# Designing an antibody against cofilin

The target is fungal cofilin: MSRSGVAVADESMKAFNDLKLGKKYKFVLYGLNDSKTEIIVKETSDAQDYDAFLEKLPEDDCLYAVYDFEYEIGGNEGKRSKIIFYTWSPDTAPVRAKMVYASSKDALRRALNGVSTDIQGTDFSEVAYESVLDRVSKGAGSH

The starting antibody Fv, numbered sequentially along each chain, is: VH: QVQLQQSGPELVRPGVSVKISCKGSGYDLASSLIHWVKQSHAESLEWIGVIFPILDKINYNQKFKDKATMTVDISSSTAYLELARLTSEDSAIYYCARSKIFGGAFAYWGQGTLVTVSS VL: DIVMTQTPKFLLVSAGDKVTITCKASQSIFVTLTWYQQKPGQSPKLLIYYGSSRYTGVPDRFTGSGYGTDFTFTISTVQAEDLAVYFCQQGSNKPYTFGGGTKVEIK

Backbone model:
Amino acid sequence: MSRSGVAVADESMKAFNDLKLGKKYKFVLYGLNDSKTEIIVKETSDAQDYDAFLEKLPEDDCLYAVYDFEYEIGGNEGKRSKIIFYTWSPDTAPVRAKMVYASSKDALRRALNGVSTDIQGTDFSEVAYESVLDRVSKGAGSH
Amino acid sequence: QVQLQQSGPELVRPGVSVKISCKGSGYDLASSLIHWVKQSHAESLEWIGVIFPILDKINYNQKFKDKATMTVDISSSTAYLELARLTSEDSAIYYCARSKIFGGAFAYWGQGTLVTVSS
Amino acid sequence: DIVMTQTPKFLLVSAGDKVTITCKASQSIFVTLTWYQQKPGQSPKLLIYYGSSRYTGVPDRFTGSGYGTDFTFTISTVQAEDLAVYFCQQGSNKPYTFGGGTKVEIK
Repeated sequence: MSRSGVAVADESMKAFNDLKLGKKYKFVLYGLNDSKTEIIVKETSDAQDYDAFLEKLPEDDCLYAVYDFEYEIGGNEGKRSKIIFYTWSPDTAPVRAKMVYASSKDALRRALNGVSTDIQGTDFSEVAYESVLDRVSKGAGSH
Repeated sequence: QVQLQQSGPELVRPGVSVKISCKGSGYDLASSLIHWVKQSHAESLEWIGVIFPILDKINYNQKFKDKATMTVDISSSTAYLELARLTSEDSAIYYCARSKIFGGAFAYWGQGTLVTVSS
Repeated sequence: DIVMTQTPKFLLVSAGDKVTITCKASQSIFVTLTWYQQKPGQSPKLLIYYGSSRYTGVPDRFTGSGYGTDFTFTISTVQAEDLAVYFCQQGSNKPYTFGGGTKVEIK
């Protein structure tokens, strides 16, 4: 369990496996239920446009997300994909929300097998396509 | 306190362009998304598009791609919508709006700018 | 584009009546449905997001429900100040689209 005592709902794990194994979703958004006792699915999507994902991030609240990030390395070397885990915690989010989401992260993150990259975002520049691409391509092919 | 203040009404001839402003206060435009919405009559709302100021990136509704141009000036905290080659079908109220919460819901709206295209 | 079919287009009611408005999406939008109120001469005002979540300061008489394609908005006991046009909006897929609106008038 997390330091906050928050549990992971069964449907949260099912949505992740549908993204990872079933390729049913491009991304899943997670958040806390109203009572702050469980991490639940807020939204699933198969939209292929990365900006569609960014447009769903709240400006003044927190969430977690996973994204099946596809990219190409060096011209015709084919496509690769990595599962990215996001912690979205913008500066304008309520302090209590930022604290609860920070303390609850490990419960979800440890349950998600196959995540290759963790990204913390406080504004859109940190989660923009080019920033994520730089992170995953340098990790995959640099030095 | 967040406010979105739009420029005043426009009465224009067909064929000209108009540029509408949306000045924000109480928030950092660079860290926000600005949407534009057209209201042709009391019961017809259409999403025009969204701009990401910090990314200098724009996503248009395809219907408006050749009609509308969205820009921002971060230093003045102002977003702009320019409408080209106006016809009577462009007569509407135009809103700027911010999606602040989950689901892309627009929590903040400007007061609207009436554009009237008269022949 | 996802078509949002909103019914009815018009309601004439008495104060104290229950108002029910529906929106049907042409494909699943899961929970991503928003309800707005637009009073005469004003901008739209957010009432409900994610199908059923009331925005800050929205009175309890306004409720929403639904998932997938079928969504319902209810005013449990309508008041004179609720005279407005009400809109649904899907935020699931671009372009984001609105229902045709429901004009609510009070006798």

Every structure and binding outcome here is a computer prediction, not a measurement.

## Step 1: heavy S31T/K100R, light T32N

Heavy Ser31 grazes target Phe124, and light Thr32 rests against target Glu43. Heavy Lys100 forms a salt bridge with target Asp60 and a backbone hydrogen bond with Glu59. Is this variant an improvement over the starting design?

No, it is predicted to be a large step backward. Heavy Arg100 keeps the salt bridge but loses the backbone bond, and light Asn32 makes only faint contact. The pose shifts, and heavy Leu33 also loses its bond to target Glu59. Preserving a charge, it seems, need not preserve the fit.

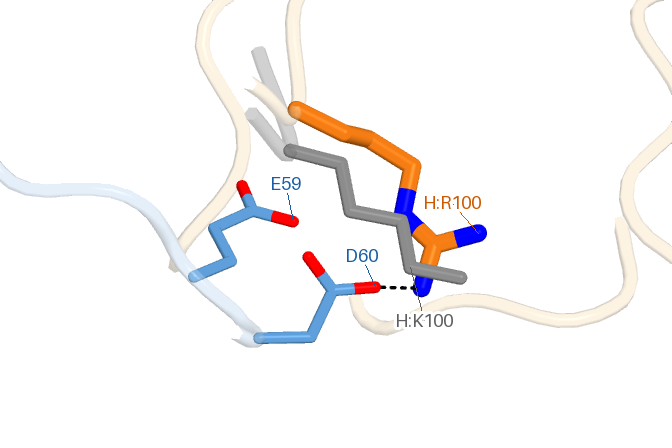
Heavy K100R beside target Glu59 and Asp60, with the old side chain gray, the new one orange and target residues blue. Dashes in these pictures mark polar contacts in a single prediction; the discussion ignores those that don't recur across predictions.

## Step 2: light Y50F/S92Y

Light Tyr50 lies against target Lys42, while the backbone of light Ser92 hydrogen-bonds to target Lys56. Do these mutations strengthen, weaken or preserve binding?

They weaken it greatly, by this estimate, and the complex cannot be placed reliably. A bulky tyrosine might disturb the loop that holds target Lys56, but the lost hydroxyl at light 50 could matter too.

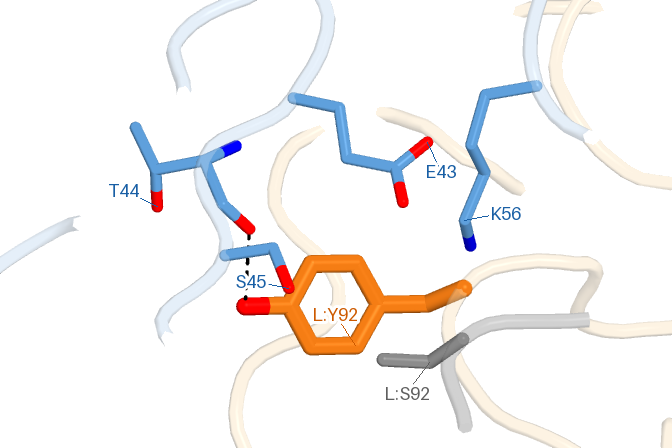
Light S92Y with target Glu43, Thr44, Ser45 and Lys56.

## Step 3: heavy S32A/I54T/R98N

Heavy Ser32 and Arg98 both hold target Glu59, by a hydrogen bond and a salt bridge respectively. Heavy Ile54 touches target Asp123 and Ser125. Does this variant give cofilin a stronger partner?

No, a much weaker one is predicted, with no dependable pose. Alanine has no hydroxyl and asparagine no charge, so stripping partners from target Glu59 is a plausible cause.

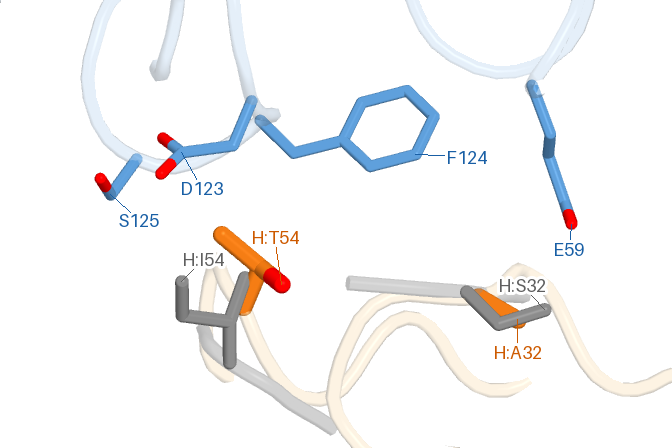
Heavy I54T and S32A laid onto the earlier design's pose, with target Glu59, Asp123, Phe124 and Ser125.

## Step 4: heavy S32Y/F52V, light F30Y

Heavy Ser32 bonds to target Glu59, and heavy Phe52 nestles against target Leu54, Glu55 and Phe124. Light Phe30 just reaches target Thr44. Should we expect an improvement?

No, the prediction is a major setback, again without a trustworthy pose. Valine may be too small to cover the largely nonpolar patch under heavy Phe52, and tyrosine may crowd heavy 32.

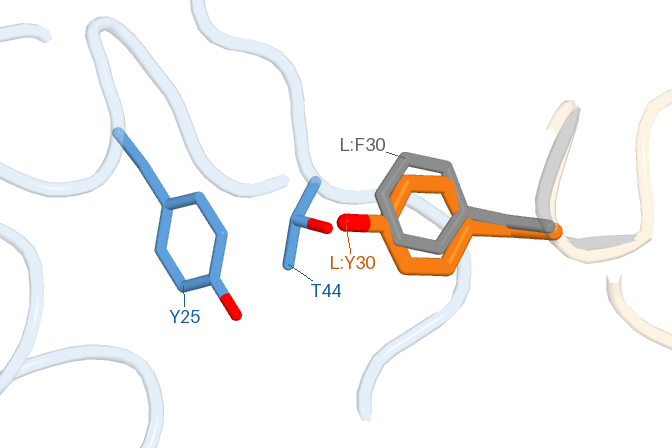
Light F30Y laid onto the earlier design's pose, with target Tyr25 and Thr44.

## Step 5: light F30Y/Y96A

Light Phe30 skims target Thr44, and light Tyr96 hydrogen-bonds to Glu55 on a target helix. What is your best estimate of the effect on binding?

The pair weakens it, by this prediction, so the starting design remains the current lead. Light Tyr30 adds no contact, and light Ala96 has no lasting hold on cofilin. The missing bond or the space left by the ring could be responsible, but neither mutation is tested alone.

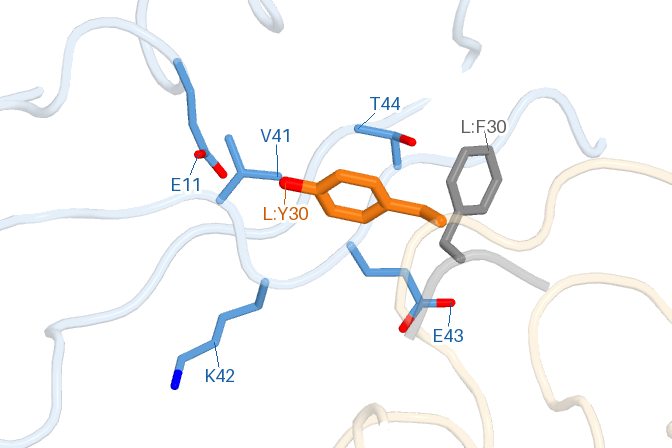
Light F30Y with target Glu11, Val41, Lys42, Glu43 and Thr44.

## Step 6: heavy S31M/K57H

Heavy Ser31 sits at the edge of target Phe124, and heavy Lys57 forms a salt bridge with target Asp51. Will cofilin find this a stronger partner?

No, a far weaker one in the model. Heavy Met31 does settle against Phe124, and heavy His57 hydrogen-bonds to target Glu55. But the salt bridge disappears, the pose moves, and heavy Ser32 and Leu33 lose their bonds to target Glu59. Histidine, short and mostly neutral, probably serves this acidic patch poorly.

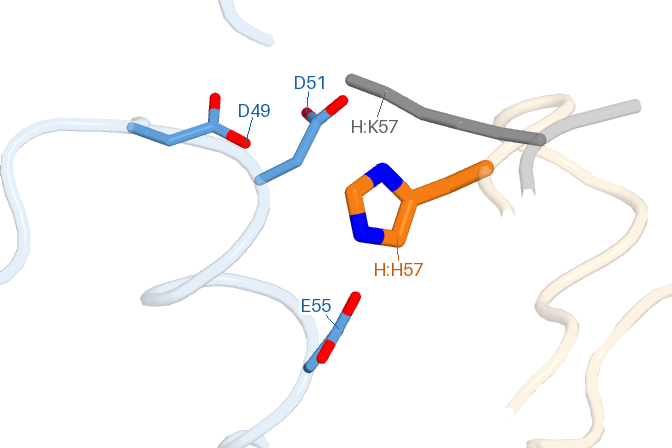
Heavy K57H with target Asp49, Asp51 and Glu55, the old binder laid onto the new pose.

## Step 7: heavy K57R/K100G/I101L

Heavy Lys57 pairs with target Asp51. Heavy Lys100 pairs with target Asp60 and bonds to the backbone of Glu59, while heavy Ile101 brushes target Pro58. Is this an improvement over the current lead?

Yes, a predicted improvement, and all three mutations carry forward. Heavy Arg57 keeps its salt bridge, and heavy Leu101 stays peripheral. Heavy Gly100 bonds backbone to backbone with target Glu59 and Asp60, and heavy Arg98 takes over the salt bridge to Asp60. Glycine's flexibility may let the loops fit closely while a neighbor supplies the charge.

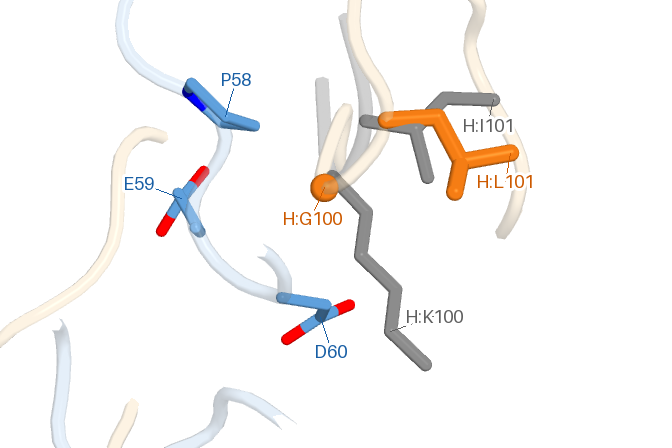
Heavy K100G and I101L with target Pro58, Glu59 and Asp60.

## Step 8: heavy S31R/S32G, light F30I

Heavy Ser31 lightly touches target Glu59 and Phe124, and heavy Ser32 bonds to Glu59. Light Phe30 now leans on Lys42 and Glu43 of a target strand. Is binding strengthened, weakened or preserved?

Weakened, by this estimate. Heavy Arg31 finds no salt bridge, heavy Gly32 loses the hydrogen bond, and light Ile30 only grazes target Thr44. Heavy Tyr27 picks up Glu59, but heavy Asn59 releases target Asp51 and Glu55. Small losses may be adding up.

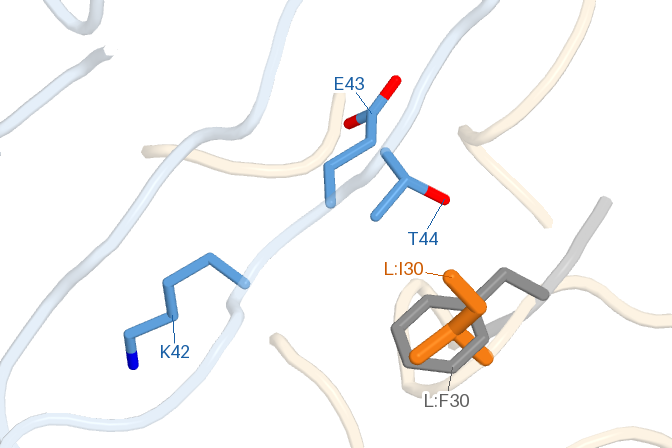
Light F30I with target Lys42, Glu43 and Thr44.

## Step 9: light K94R/Y96K

Light Lys94 forms salt bridges with target Asp49 and Glu55, and light Tyr96 hydrogen-bonds to Glu55. Do these mutations make a stronger partner?

No, a roughly equivalent one is predicted, and the current lead stays. Light Arg94 keeps the salt bridges, while light Lys96 makes no steady contact. The tyrosine's bond thus looks dispensable here, which cautions against blaming it alone for step 5.

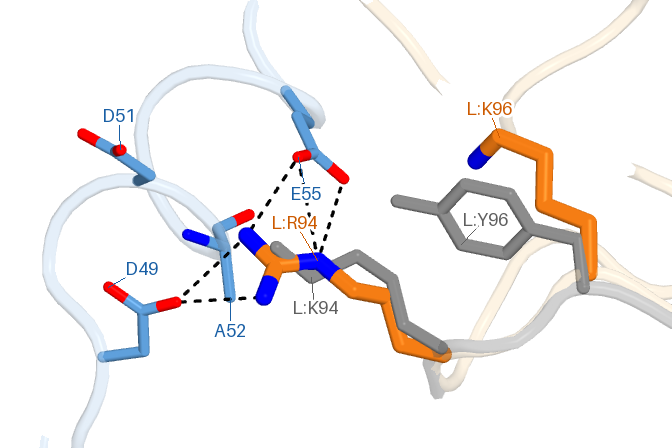
Light K94R and Y96K with target Asp49, Asp51, Ala52 and Glu55.

## Step 10: heavy S31T/L33K, light F30L

Heavy Ser31 skims target Glu59 and Phe124. Heavy Leu33 lies against both and bonds to Glu59 through its backbone, while light Phe30 covers target Lys42 and Glu43. Does this variant improve on the current lead?

Yes, it is a computed improvement and becomes the current lead. Heavy Lys33 keeps the backbone bond, adds a salt bridge to Glu59, and hydrogen-bonds to the backbone of target Glu55 and Leu57. Lysine is long enough to bring a positive charge to these oxygens where the helix gives way to a loop. That is the likeliest source of the gain, though it is not isolated. Heavy Thr31 changes little, light Leu30 retains Glu43, and heavy Ser32 gives up its bond to Glu59.

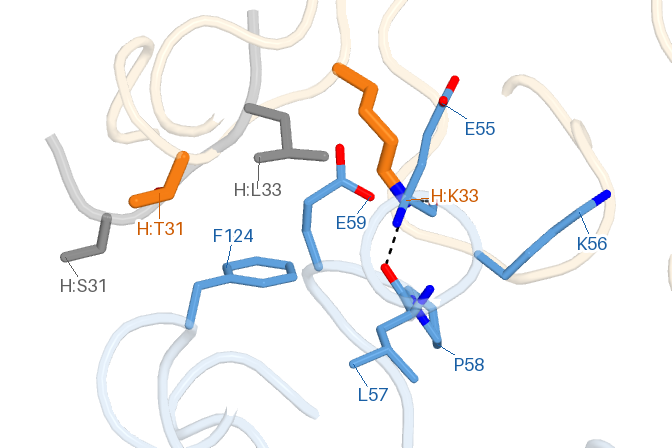
Heavy L33K and S31T with target Glu55, Lys56, Leu57, Pro58, Glu59 and Phe124.

## Step 11: heavy R57A/Y108W

Heavy Arg57 now forms salt bridges with target Asp49 and Glu55 and lies along Asp51 and Ala52. Heavy Tyr108 only just meets target Asp60. Would you expect stronger, weaker or unchanged binding?

Much weaker, by this estimate. Heavy Ala57 has no stable contact, and heavy Trp108 remains marginal. Together with step 6, this suggests that the acidic patch needs a long, positive side chain at heavy 57.

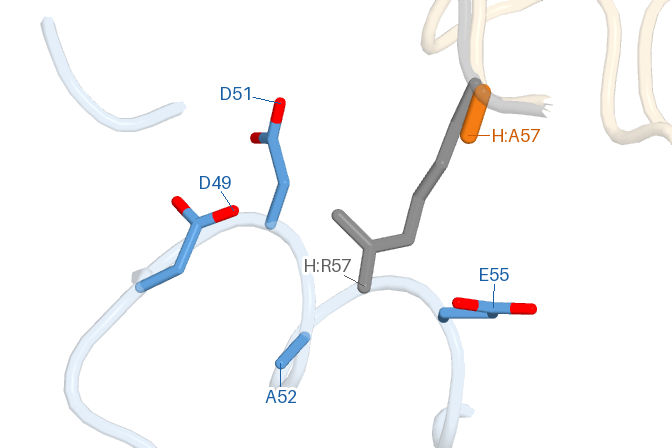
Heavy R57A with target Asp49, Asp51, Ala52 and Glu55.

## Step 12: heavy F102T/G103A

Heavy Phe102 spreads across target Leu29, Lys42, Glu43, Lys56, Pro58 and Leu63, whereas heavy Gly103 has no consistent contact. Does the pair give cofilin a stronger partner?

Yes, a stronger one is predicted, and both mutations are kept. Heavy Thr102 merely brushes Pro58, but heavy Ala103 now rests on Lys56. Heavy Ser99 gains a hydrogen bond to target Glu59, and light Thr32 meets Glu43. Perhaps the smaller residue lets the loop seat better, although the contacts do not fully explain why giving up so much packing is favorable.

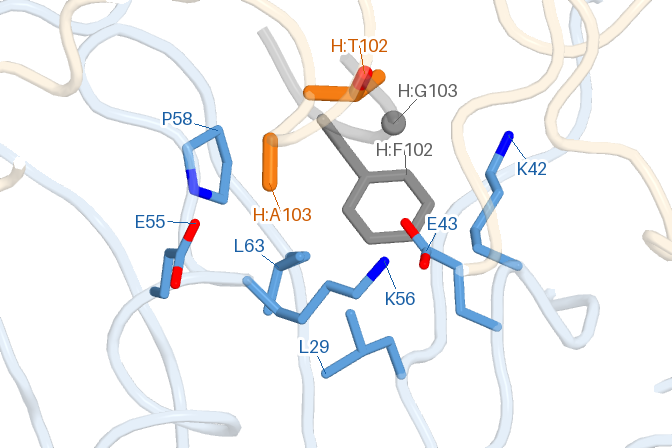
Heavy F102T and G103A with target Leu29, Lys42, Glu43, Glu55, Lys56, Pro58 and Leu63.

## Step 13: heavy R98Y, light Y49R/Y50L

Heavy Arg98 lies against target Glu59 and forms a salt bridge with Asp60. Light Tyr49, in the framework, grazes target Asp61, and light Tyr50 rests on target Lys42. Is this variant an improvement?

No, it is a predicted step backward. Light Arg49 gains a salt bridge to Asp61, and light Leu50 still meets Lys42. However, heavy Tyr98 offers Asp60 a hydrogen bond without a charge, and heavy Ser99 lets go of Glu59. A new charge pair at the edge may not repay losses at the center.

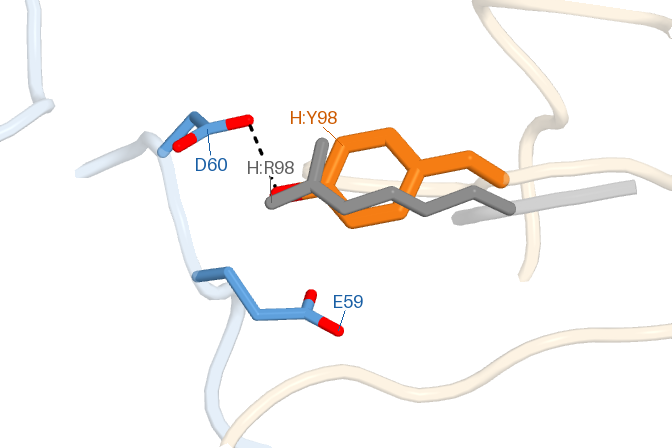
Heavy R98Y with target Glu59 and Asp60.

## Step 14: heavy T31R/K33H

Heavy Thr31 sits against target Phe124. Heavy Lys33 holds the side chain of target Glu59 and the backbone of Glu55 and Leu57. Do these mutations strengthen, weaken or preserve binding?

They weaken it, according to the model. Heavy Arg31 trades Phe124 for a salt bridge to target Asp123. Heavy His33 still bonds to the Glu55 backbone, but loses Leu57 and the salt bridge to Glu59. Histidine probably lacks the reach and charge to replace lysine.

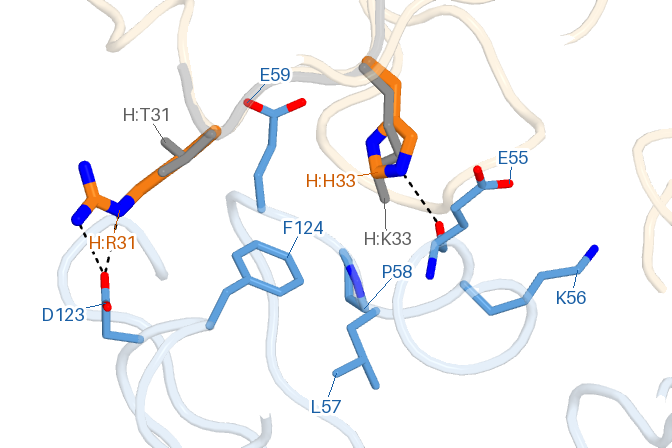
Heavy K33H and T31R with target Glu55, Lys56, Leu57, Pro58, Glu59, Asp123 and Phe124.

## Step 15: heavy K33F/G100R

Heavy Lys33 bonds to target Glu55, Leu57 and Glu59, while the backbone of heavy Gly100 holds target Glu59 and Asp60. Might this variant be a stronger partner?

No, it is predicted to be far weaker, and its position on cofilin is uncertain. Phenylalanine cannot reproduce lysine's side-chain bonds, and arginine may obstruct the close backbone approach. Arginine at heavy 100 also accompanied the loss in step 1.

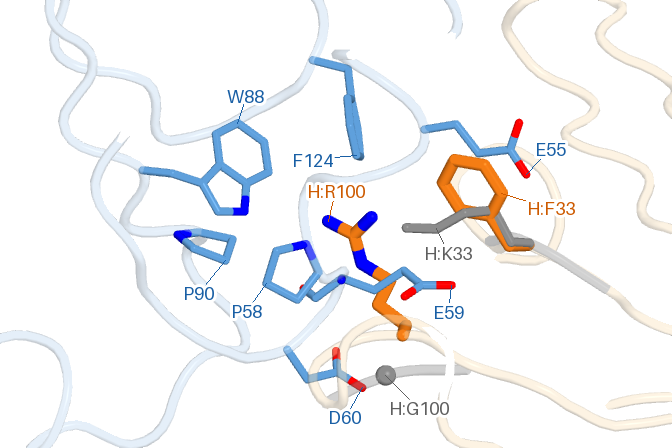
Heavy K33F and G100R laid onto the earlier design's pose, with target Glu55, Pro58, Glu59, Asp60, Trp88, Pro90 and Phe124.

## Step 16: heavy F52I/I54P, light Y50T

Heavy Phe52 spans target Glu55 and Phe124, and heavy Ile54 brushes Phe124. Light Tyr50 lies against target Lys42. Is this an improvement over the current lead?

No, the prediction is a step backward. Heavy Ile52 keeps Glu55 but loses Phe124, which heavy Pro54 now meets, and light Thr50 hardly reaches Lys42. The smaller side chains probably cover these surfaces less well than the rings do.

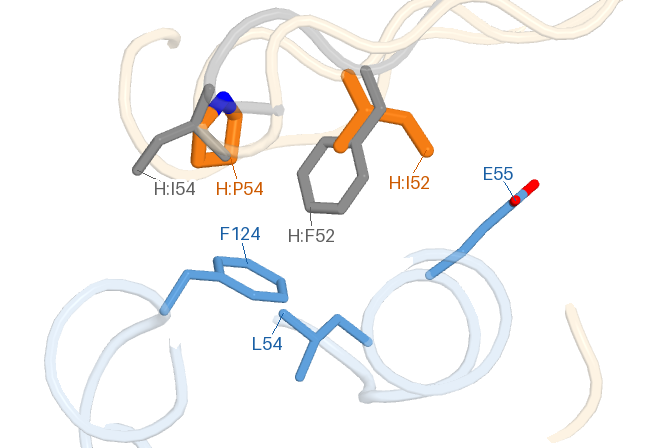
Heavy F52I and I54P with target Leu54, Glu55 and Phe124.

## What does cofilin want from a binder?

The best design comes from step 12 and carries heavy S31T/L33K/K57R/K100G/I101L/F102T/G103A and light F30L. It is predicted to bind far better than the starting design, with a confidently modelled interface.

Its sequence is: VH: QVQLQQSGPELVRPGVSVKISCKGSGYDLATSKIHWVKQSHAESLEWIGVIFPILDRINYNQKFKDKATMTVDISSSTAYLELARLTSEDSAIYYCARSGLTAGAFAYWGQGTLVTVSS VL: DIVMTQTPKFLLVSAGDKVTITCKASQSILVTLTWYQQKPGQSPKLLIYYGSSRYTGVPDRFTGSGYGTDFTFTISTVQAEDLAVYFCQQGSNKPYTFGGGTKVEIK

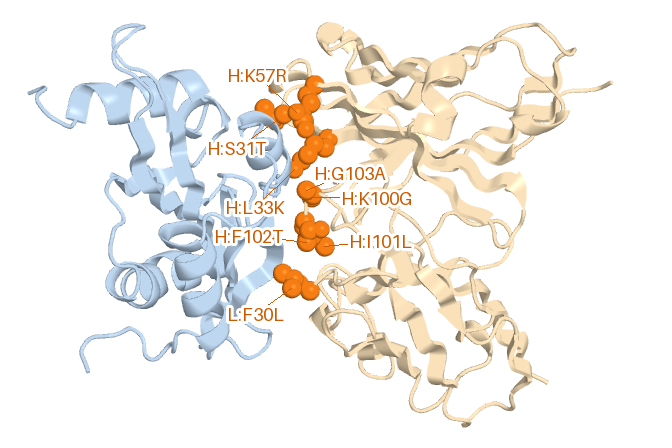
The final complex, with cofilin pale blue, the binder pale orange and the side chains that differ from the start as orange spheres.

The predictions favor long, positive side chains facing the target's acidic stretch from Asp49 to Asp60. Heavy Lys33 serves Glu59 and the nearby backbone, heavy Arg57 serves Asp49 and Glu55, and heavy Arg98 serves Asp60. At light 94, lysine or arginine can pair with Glu55.

In the third heavy loop they favor small residues: Ser99 and Gly100 for hydrogen bonds to target Glu59 and Asp60, then Thr102 and Ala103, with the alanine against Lys56. The backbone of light Gly91 and Ser92 holds that same lysine. Aromatic rings are preferred at heavy 52, against target Phe124, and at light 50, where tyrosine meets Lys42. Nearby, light Leu30 and Thr32 rest on target Glu43, and light Ser52 and Ser53 bond to Asp34.

The predictions argue against removing the charge at heavy 33, 57 or 98, shrinking heavy Phe52, replacing light Tyr50, or putting arginine at heavy 31 or 100. Since the mutations always come in groups, each preference is an inference, but together they suggest that where a charge sits matters more than how much charge is added.